Interviewer: One arginine on a helix of the target stands out, because a single side chain there can offer charge, hydrogen bonds and a long flank to lean on. The target is a ferrous iron transporter FeoA-like domain-containing protein from Bacillota, and the binder is a nanobody.
Target sequence: MSLSEIQIGQEATVRKIDLNLQTMHRLRALGMLEGTKVKVIQKKKNGTLVINLRGTRFALGKQISQNIEVSV
Starting binder sequence: QVQLAETGGGLVQPGGARTLSCAASESVSSFLVMGWYRQAPGKPRELVAEINIFGDTNYGDSLKGRFTISRDNAANTVNLQMNNLAPEDTALYYCNAARLRDDNILDYWGQGTQVTVSS

Here is the predicted structure of the unmutated complex.
Amino acid sequence: MSLSEIQIGQEATVRKIDLNLQTMHRLRALGMLEGTKVKVIQKKKNGTLVINLRGTRFALGKQISQNIEVSV
Amino acid sequence: QVQLAETGGGLVQPGGARTLSCAASESVSSFLVMGWYRQAPGKPRELVAEINIFGDTNYGDSLKGRFTISRDNAANTVNLQMNNLAPEDTALYYCNAARLRDDNILDYWGQGTQVTVSS
Repeated sequence: MSLSEIQIGQEATVRKIDLNLQTMHRLRALGMLEGTKVKVIQKKKNGTLVINLRGTRFALGKQISQNIEVSV
Repeated sequence: QVQLAETGGGLVQPGGARTLSCAASESVSSFLVMGWYRQAPGKPRELVAEINIFGDTNYGDSLKGRFTISRDNAANTVNLQMNNLAPEDTALYYCNAARLRDDNILDYWGQGTQVTVSS
């Protein structure tokens, strides 16, 4: 399932990032790797997803969040 | 409008040391990743070192141990300490910062500072 399908307040585990190489490199440099846990904090109307990663909040656009495969 | 300014380049003798500094027009702690890249004539630009918002660091192959990246929040700089410099380290060194804006990675580059290692 994609990260964009996770409910607010739910934690998910990253399984695969299916994005262009530049974006994948930057997310991996941030530590978003297979096995990394993230928590969905907020979903905005435009599809932007706010997550908690390692205690810091990040806003991910719809294209990014739809292409991150996760497991619960 | 994000501006990055490199300082610390110049001529250095083999075996010498040098610190490069990158000043940013915005807080260095607000970027997803900041780092240093280098490009020698006729070669592709390569990663030297990077530091993420959490303080994790990554280095280009075989540069760890000689080069150290750090973030100085008080000075609002990201610094590269280079030790035991050799002629193969001669390059134009660029500061880079990356920001996530919705679905886009925005990269900002400085103009570069030349480091030349020669006798």
How does the binder meet that arginine?

Designer: It is the target's R26, and the binder surrounds it. E50 in CDR2 and D107 in CDR3 form salt bridges with it, N96 hydrogen-bonds to it, and L32, A98 and I105 lie against it. Beside it, the binder's F54 fills a patch made by the target's L30, L53, R54, T56 and F58. Numbering simply runs along each chain. Nothing here was measured in a laboratory: the structures and the effects on binding are all computed predictions. Each candidate alters the parent sequence, which changes only when a candidate is predicted to be the stronger binder.

Interviewer: Start with D103 in CDR3. Its side chain hydrogen-bonds to the backbone of the target's K62, Q63 and I64, and it also touches G61. With D103→M, is binding predicted to be tightened or loosened?

Designer: Loosened, by the look of it, and by a wide margin, so the parent sequence stands. The model no longer settles on a trustworthy placement for the binder. Methionine's side chain is nonpolar and cannot replace those hydrogen bonds, which probably matters here.

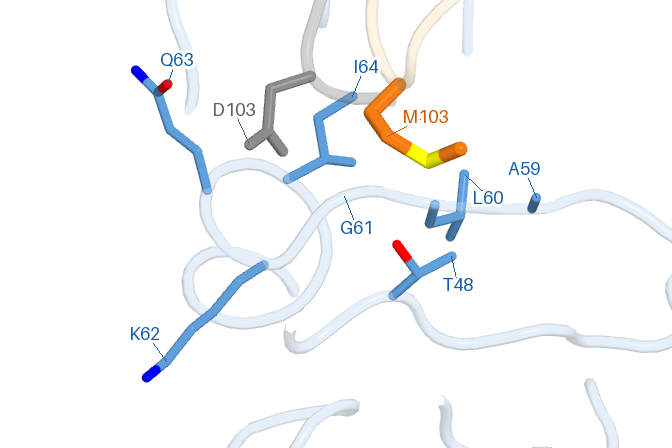
D103→M in close-up, with the old side chain in gray, the new one in orange and the target's T48, A59, L60, G61, K62, Q63 and I64 in blue. Each close-up shows one of several predicted models, with close polar atoms joined by dashes; the text counts only contacts that most of the models share.

Interviewer: Next is V33 in CDR1, which rests against the target's A29. Is V33→Q expected to increase the affinity of the binder for the target?

Designer: No; a large decrease is expected, and the parent sequence is unchanged. Again the predicted placement cannot be trusted. A likely reason is that glutamine brings a longer, polar side chain to a spot where a small nonpolar one met alanine.

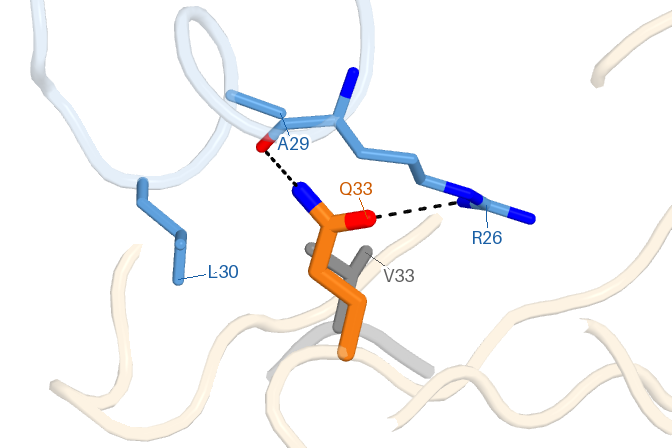
V33→Q in close-up, with the target's R26, A29 and L30.

Interviewer: Now a pair in CDR2. E50 has its salt bridge with the target's R26, and D56 has one with R54. True or false: E50→A/D56→F is predicted to make the binder a weaker binder of the target.

Designer: True, it is predicted to become much weaker, and the candidate is dropped. No reliable placement comes out. Both replacements remove a negative charge that faces an arginine, which may be the cause, but the pair cannot show which loss weighs more.

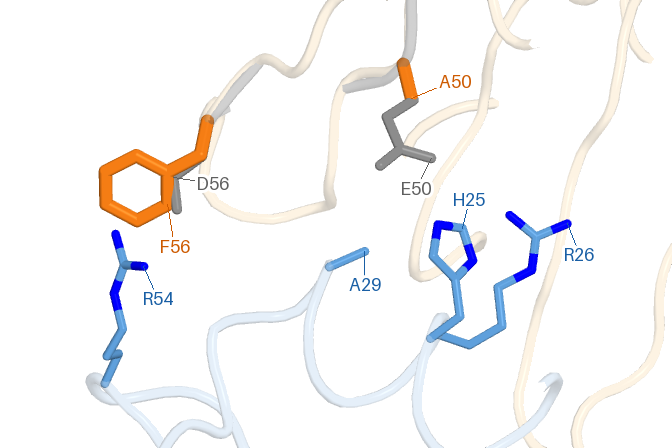
E50→A/D56→F laid onto the earlier pose, with the target's H25, R26, A29 and R54.

Interviewer: Another pair: F54→P in CDR2 with L100→V in CDR3. F54 fills the patch of L30, L53, R54, T56 and F58, while L100 only grazes A59, L60 and I64. Is the binder predicted to bind better or worse?

Designer: Far worse, according to the prediction, so the parent sequence remains. The model finds no dependable placement. Proline is smaller than phenylalanine and has no aromatic ring, so the patch is probably left underfilled, though the change at L100 may contribute.

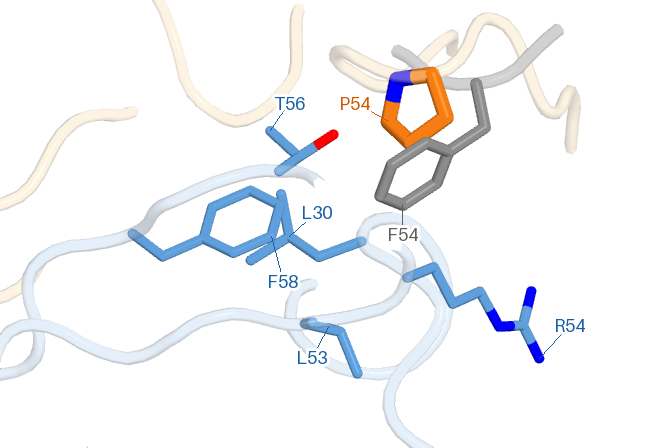
F54→P, from the candidate F54→P/L100→V, with the target's L30, L53, R54, T56 and F58.

Interviewer: Back to V33 and its contact with the target's A29. With V33→P, is binding predicted to be tightened or loosened?

Designer: Loosened, by the look of it, though less drastically than with glutamine. The parent sequence is kept. P33 still rests on A29, and the binder's I53 even gains contact with T56, so the contacts don't explain the predicted drop.

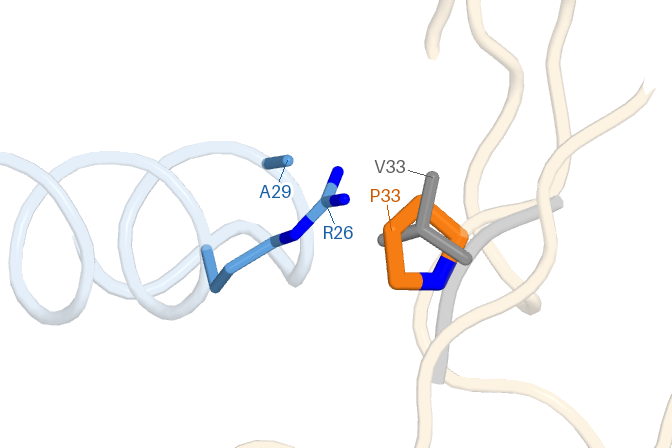
V33→P in close-up, with the target's R26 and A29.

Interviewer: N96 in CDR3 hydrogen-bonds to the target's R26. Is N96→Q, which keeps the same amide group on a longer side chain, expected to increase affinity?

Designer: Yes, an increase is expected, and this candidate becomes the parent sequence. Yet Q96 makes only light contact with R26, and the hydrogen bond is no longer seen. The listed contacts therefore don't account for the predicted gain.

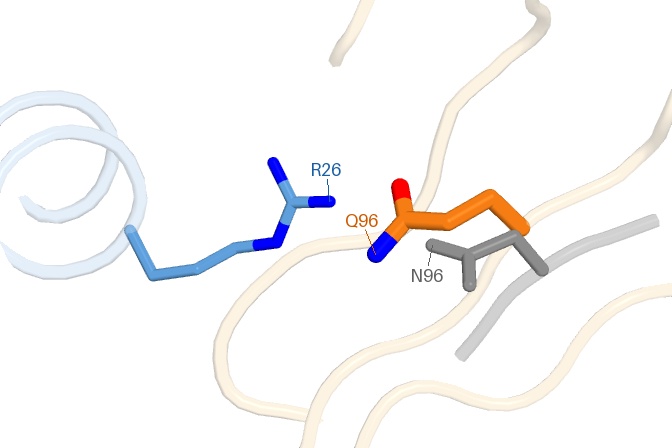
N96→Q in close-up, with the target's R26.

Interviewer: Two more CDR3 positions, then. I105 sits on the target's T23 and R26, while D107 hydrogen-bonds to Q22 and pairs with R26. True or false: I105→T/D107→E is predicted to make a weaker binder.

Designer: True, the prediction is much weaker, and the parent sequence with Q96 stays. E107 keeps both of D107's contacts, while T105 touches Q22 and R26 instead of T23 and R26. E50 forms a salt bridge with R26 and L100 reaches I64. Threonine's smaller, more polar side chain may suit this spot less well, but the two replacements came together.

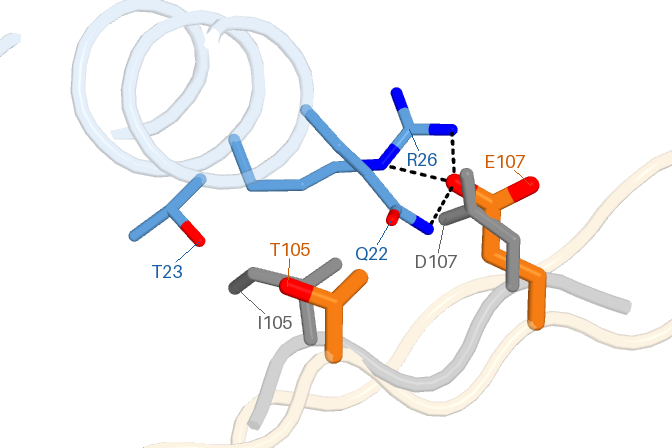
I105→T/D107→E in close-up, with the target's Q22, T23 and R26.

Interviewer: In this parent sequence, E50 touches the target's R26 and A29 only lightly. Is the binder predicted to bind better or worse after E50→K?

Designer: Much worse, according to the prediction, so E50 stays. The model gives no placement worth relying on. Lysine puts a positive charge near the positive R26, and repulsion is the likely problem.

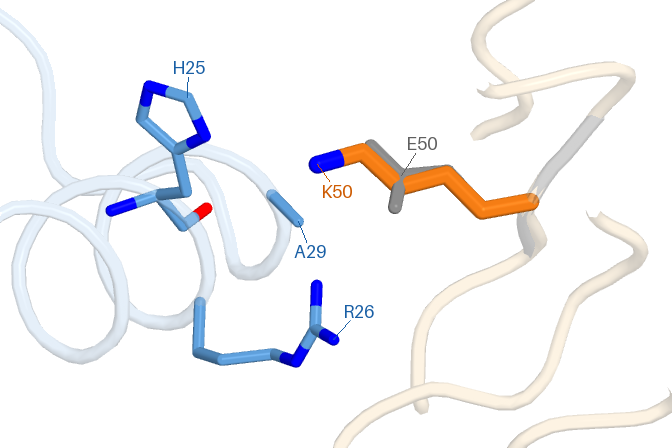
E50→K laid onto the earlier pose, with the target's H25, R26 and A29.

Interviewer: What about L32→R/E50→Y? L32 in CDR1 lies against the target's R26, L30 and F58, and E50 has the light contacts just described. Is binding predicted to be tightened or loosened?

Designer: Loosened, by the look of it, and severely; the parent sequence is retained. R32 does find partners, hydrogen-bonding to T56 and to the backbone of L30 and L53, and Y50 touches R28 and A29. F54 also gains G31. Against that, Y37 loses its hydrogen bond to R26, N52 leaves L30 and I53 leaves F58. The likely cost is a charged side chain in a greasy area, along with the loss of E50's negative charge, but the pair leaves their shares unknown.

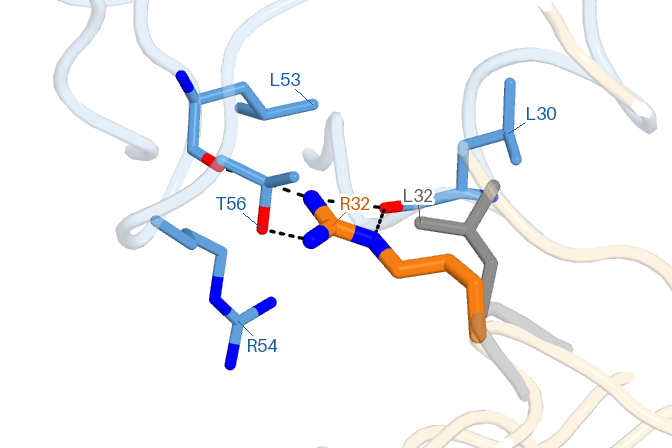
L32→R, from the candidate L32→R/E50→Y, with the old binder laid onto the new pose and the target's L30, L53, R54 and T56.

Interviewer: N104 in CDR3 has no steady contact with the target. Is N104→E expected to increase affinity?

Designer: No; no real change is expected, and the parent sequence keeps N104. E104 just brushes the target's I64. A position with so little contact probably has little influence.

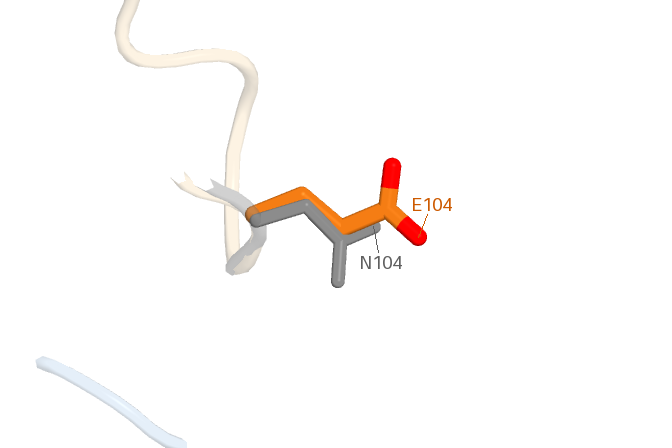
N104→E in close-up, where no target residue lies close enough to be drawn.

Interviewer: F54 still fills its patch of L30, L53, R54, T56 and F58, and L100 still grazes A59, L60 and I64. True or false: F54→I/L100→I is predicted to make a weaker binder.

Designer: True, much weaker in the prediction, and the parent sequence holds. The binder is placed differently altogether. I54 now touches R26, L27 and L30, with its backbone hydrogen-bonding to R26, while I100 lands on I41, Q42, V50 and R57. Isoleucine is greasy but lacks the aromatic ring, which may be why the original patch is not held; the part played by L100→I stays open.

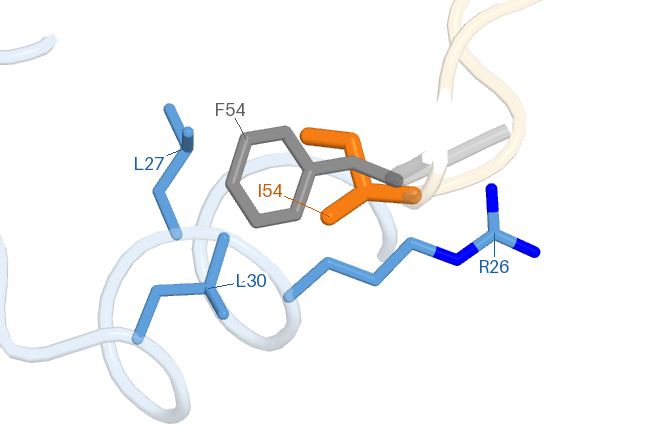
F54→I, from the candidate F54→I/L100→I, with the old binder laid onto the new pose and the target's R26, L27 and L30.

Interviewer: L32→W/F54→Y puts a large aromatic side chain at both positions. L32 lies on the target's R26, L30 and F58, and F54 on its usual patch. Is the binder predicted to bind better or worse?

Designer: Worse, according to the prediction, though not by the widest margin, so neither replacement is kept. W32 touches L27, L30 and F58. Y54 keeps most of the patch and hydrogen-bonds to the backbone of L53, I53 gains T56 and L100 gains I64. With so much contact kept or added, the contacts don't explain the predicted loss.

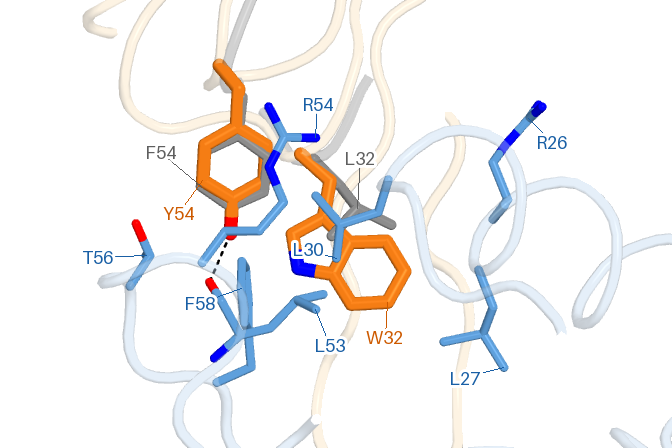
L32→W/F54→Y in close-up, with the target's R26, L27, L30, L53, R54, T56 and F58.

Interviewer: Now L32→I/D102→Y. L32 has those same contacts, and D102 in CDR3 shares a backbone-to-backbone hydrogen bond with the target's G61. Is binding predicted to be tightened or loosened?

Designer: Tightened, by the look of it, and I32 and Y102 join Q96 in the parent sequence. I32 holds L30 and F58 but leaves R26. Y102 keeps the backbone bond and adds contact with T48, while L100 now rests on F58 and L60. The extra nonpolar contact may help, but neither replacement can claim the predicted gain alone.

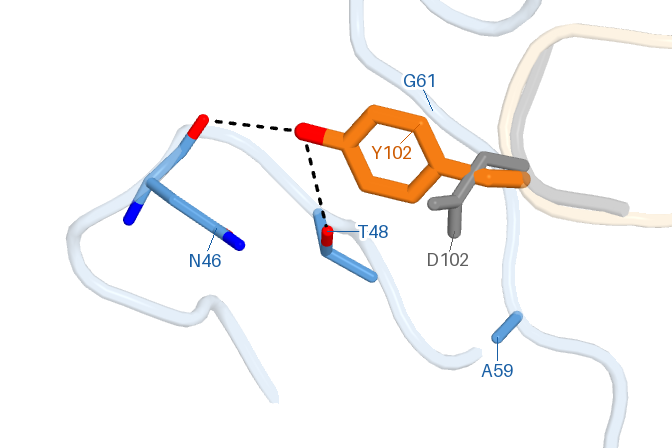
D102→Y, from the candidate L32→I/D102→Y, with the target's N46, T48, A59 and G61.

Interviewer: D56 pairs with the target's R54. Is D56→E, with the same charge on a longer side chain, expected to increase affinity?

Designer: No; a decrease is expected, and D56 stays in the parent sequence. E56 keeps the salt bridge, but I32 loses F58, and N52 loses both its contact with L30 and its hydrogen bond to that residue's backbone. The longer side chain may disturb its neighbours.

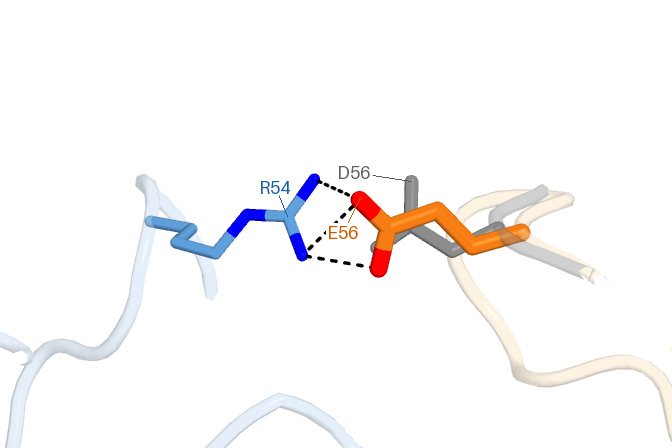
D56→E in close-up, with the target's R54.

Interviewer: F54 alone this time, from the same patch of L30, L53, R54, T56 and F58. True or false: F54→E is predicted to make a weaker binder.

Designer: True, and the predicted loss is large, so F54 remains. No credible placement emerges. A negative charge probably fits poorly among L30, L53 and F58, even with R54 nearby.

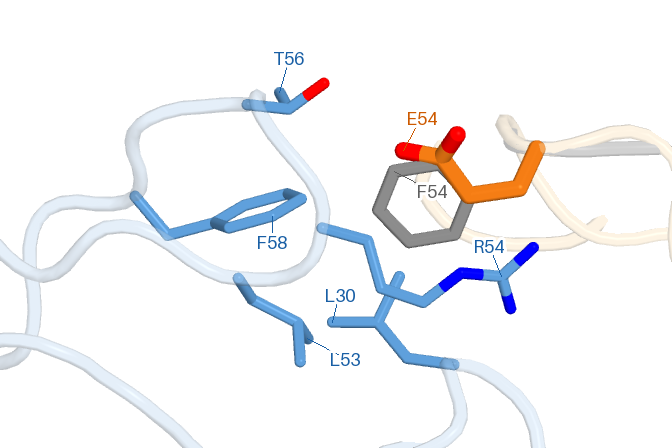
F54→E laid onto the earlier pose, with the target's L30, L53, R54, T56 and F58.

Interviewer: L100 now rests on the target's F58 and L60, and N104 brushes I64. Is the binder predicted to bind better or worse after L100→F/N104→E?

Designer: Neither; similar binding is predicted, and the parent sequence is left alone. F100 spreads over L27, L30, F58, L60 and I64, E104 still brushes I64, E50 gains H25 and I105 gains L27. Y102, however, loses T48. Gains and losses may roughly cancel.

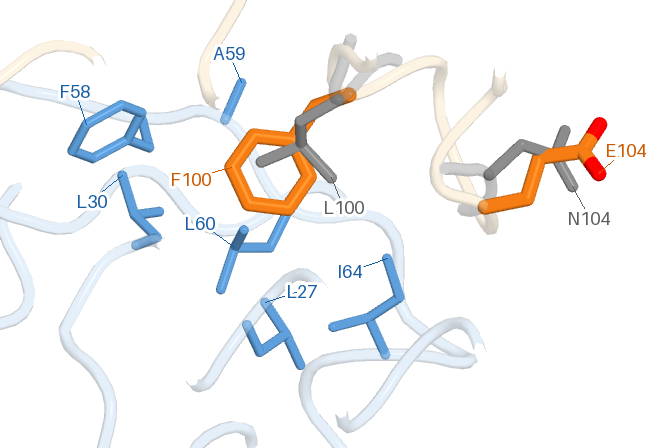
L100→F/N104→E in close-up, with the target's L27, L30, F58, A59, L60 and I64.

Interviewer: Turn to Y102, which touches the target's T48 and shares the backbone hydrogen bond with G61. With Y102→P, is binding predicted to be tightened or loosened?

Designer: Tightened, by the look of it, and P102 enters the parent sequence. The contact with T48 goes, the backbone bond with G61 stays, and I105 gains L27. That one added contact may help, but it hardly explains the predicted gain by itself.

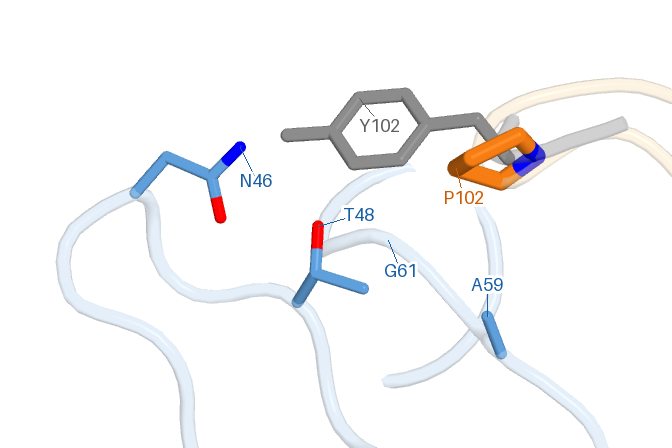
Y102→P in close-up, with the target's N46, T48, A59 and G61.

Interviewer: So which sequence is the overall best?

Designer: The last parent sequence, which carries L32→I, N96→Q and D102→P relative to the start. Its predicted binding is far stronger than that of the starting binder.
Final binder sequence: QVQLAETGGGLVQPGGARTLSCAASESVSSFIVMGWYRQAPGKPRELVAEINIFGDTNYGDSLKGRFTISRDNAANTVNLQMNNLAPEDTALYYCQAARLRPDNILDYWGQGTQVTVSS

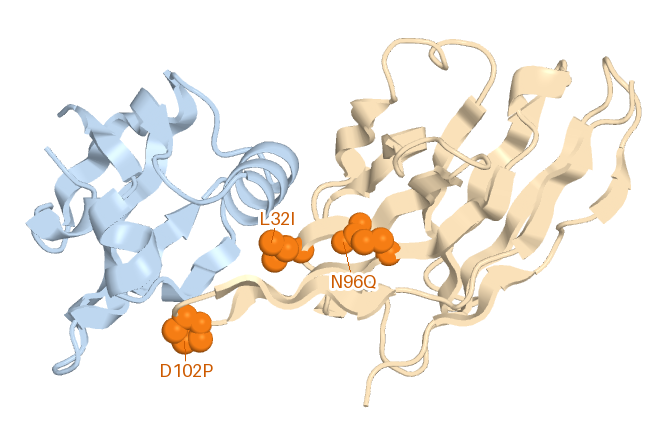
The whole final complex, with the target in pale blue, the binder in pale orange and the side chains that differ from the start as orange spheres.

Interviewer: What does this target want from a binder?

Designer: The predictions favor a large aromatic side chain at 54, over L30, L53, R54, T56 and F58. Phenylalanine is the one to keep: glutamate fares badly there on its own, and proline, isoleucine and tyrosine all do worse in pairs. At 33, beside A29, they favor valine over glutamine or proline.

Charge should answer the target's arginines. Aspartate at 56 suits R54 better than the longer glutamate. At 50, near R26 and H25, glutamate is favored and lysine is clearly one to avoid; alanine and tyrosine also fare badly, but only in pairs. D107 serves R26 and Q22, and I105 lies beside it on T23, R26 and L27; those two were only changed together, so keeping both is the cautious choice.

D103 should keep a side chain that can hydrogen-bond to the backbone of K62 and Q63. Position 102 accepts proline while its backbone holds G61. Glutamine is favored at 96, for reasons the contacts leave unclear. Isoleucine at 32 belongs to a pair predicted to help, whereas arginine and tryptophan there belong to pairs predicted to hurt. A greasy side chain at 100 can rest on F58 and L60, though its own effect is never isolated. Position 104 looks tolerant, so effort is better spent elsewhere.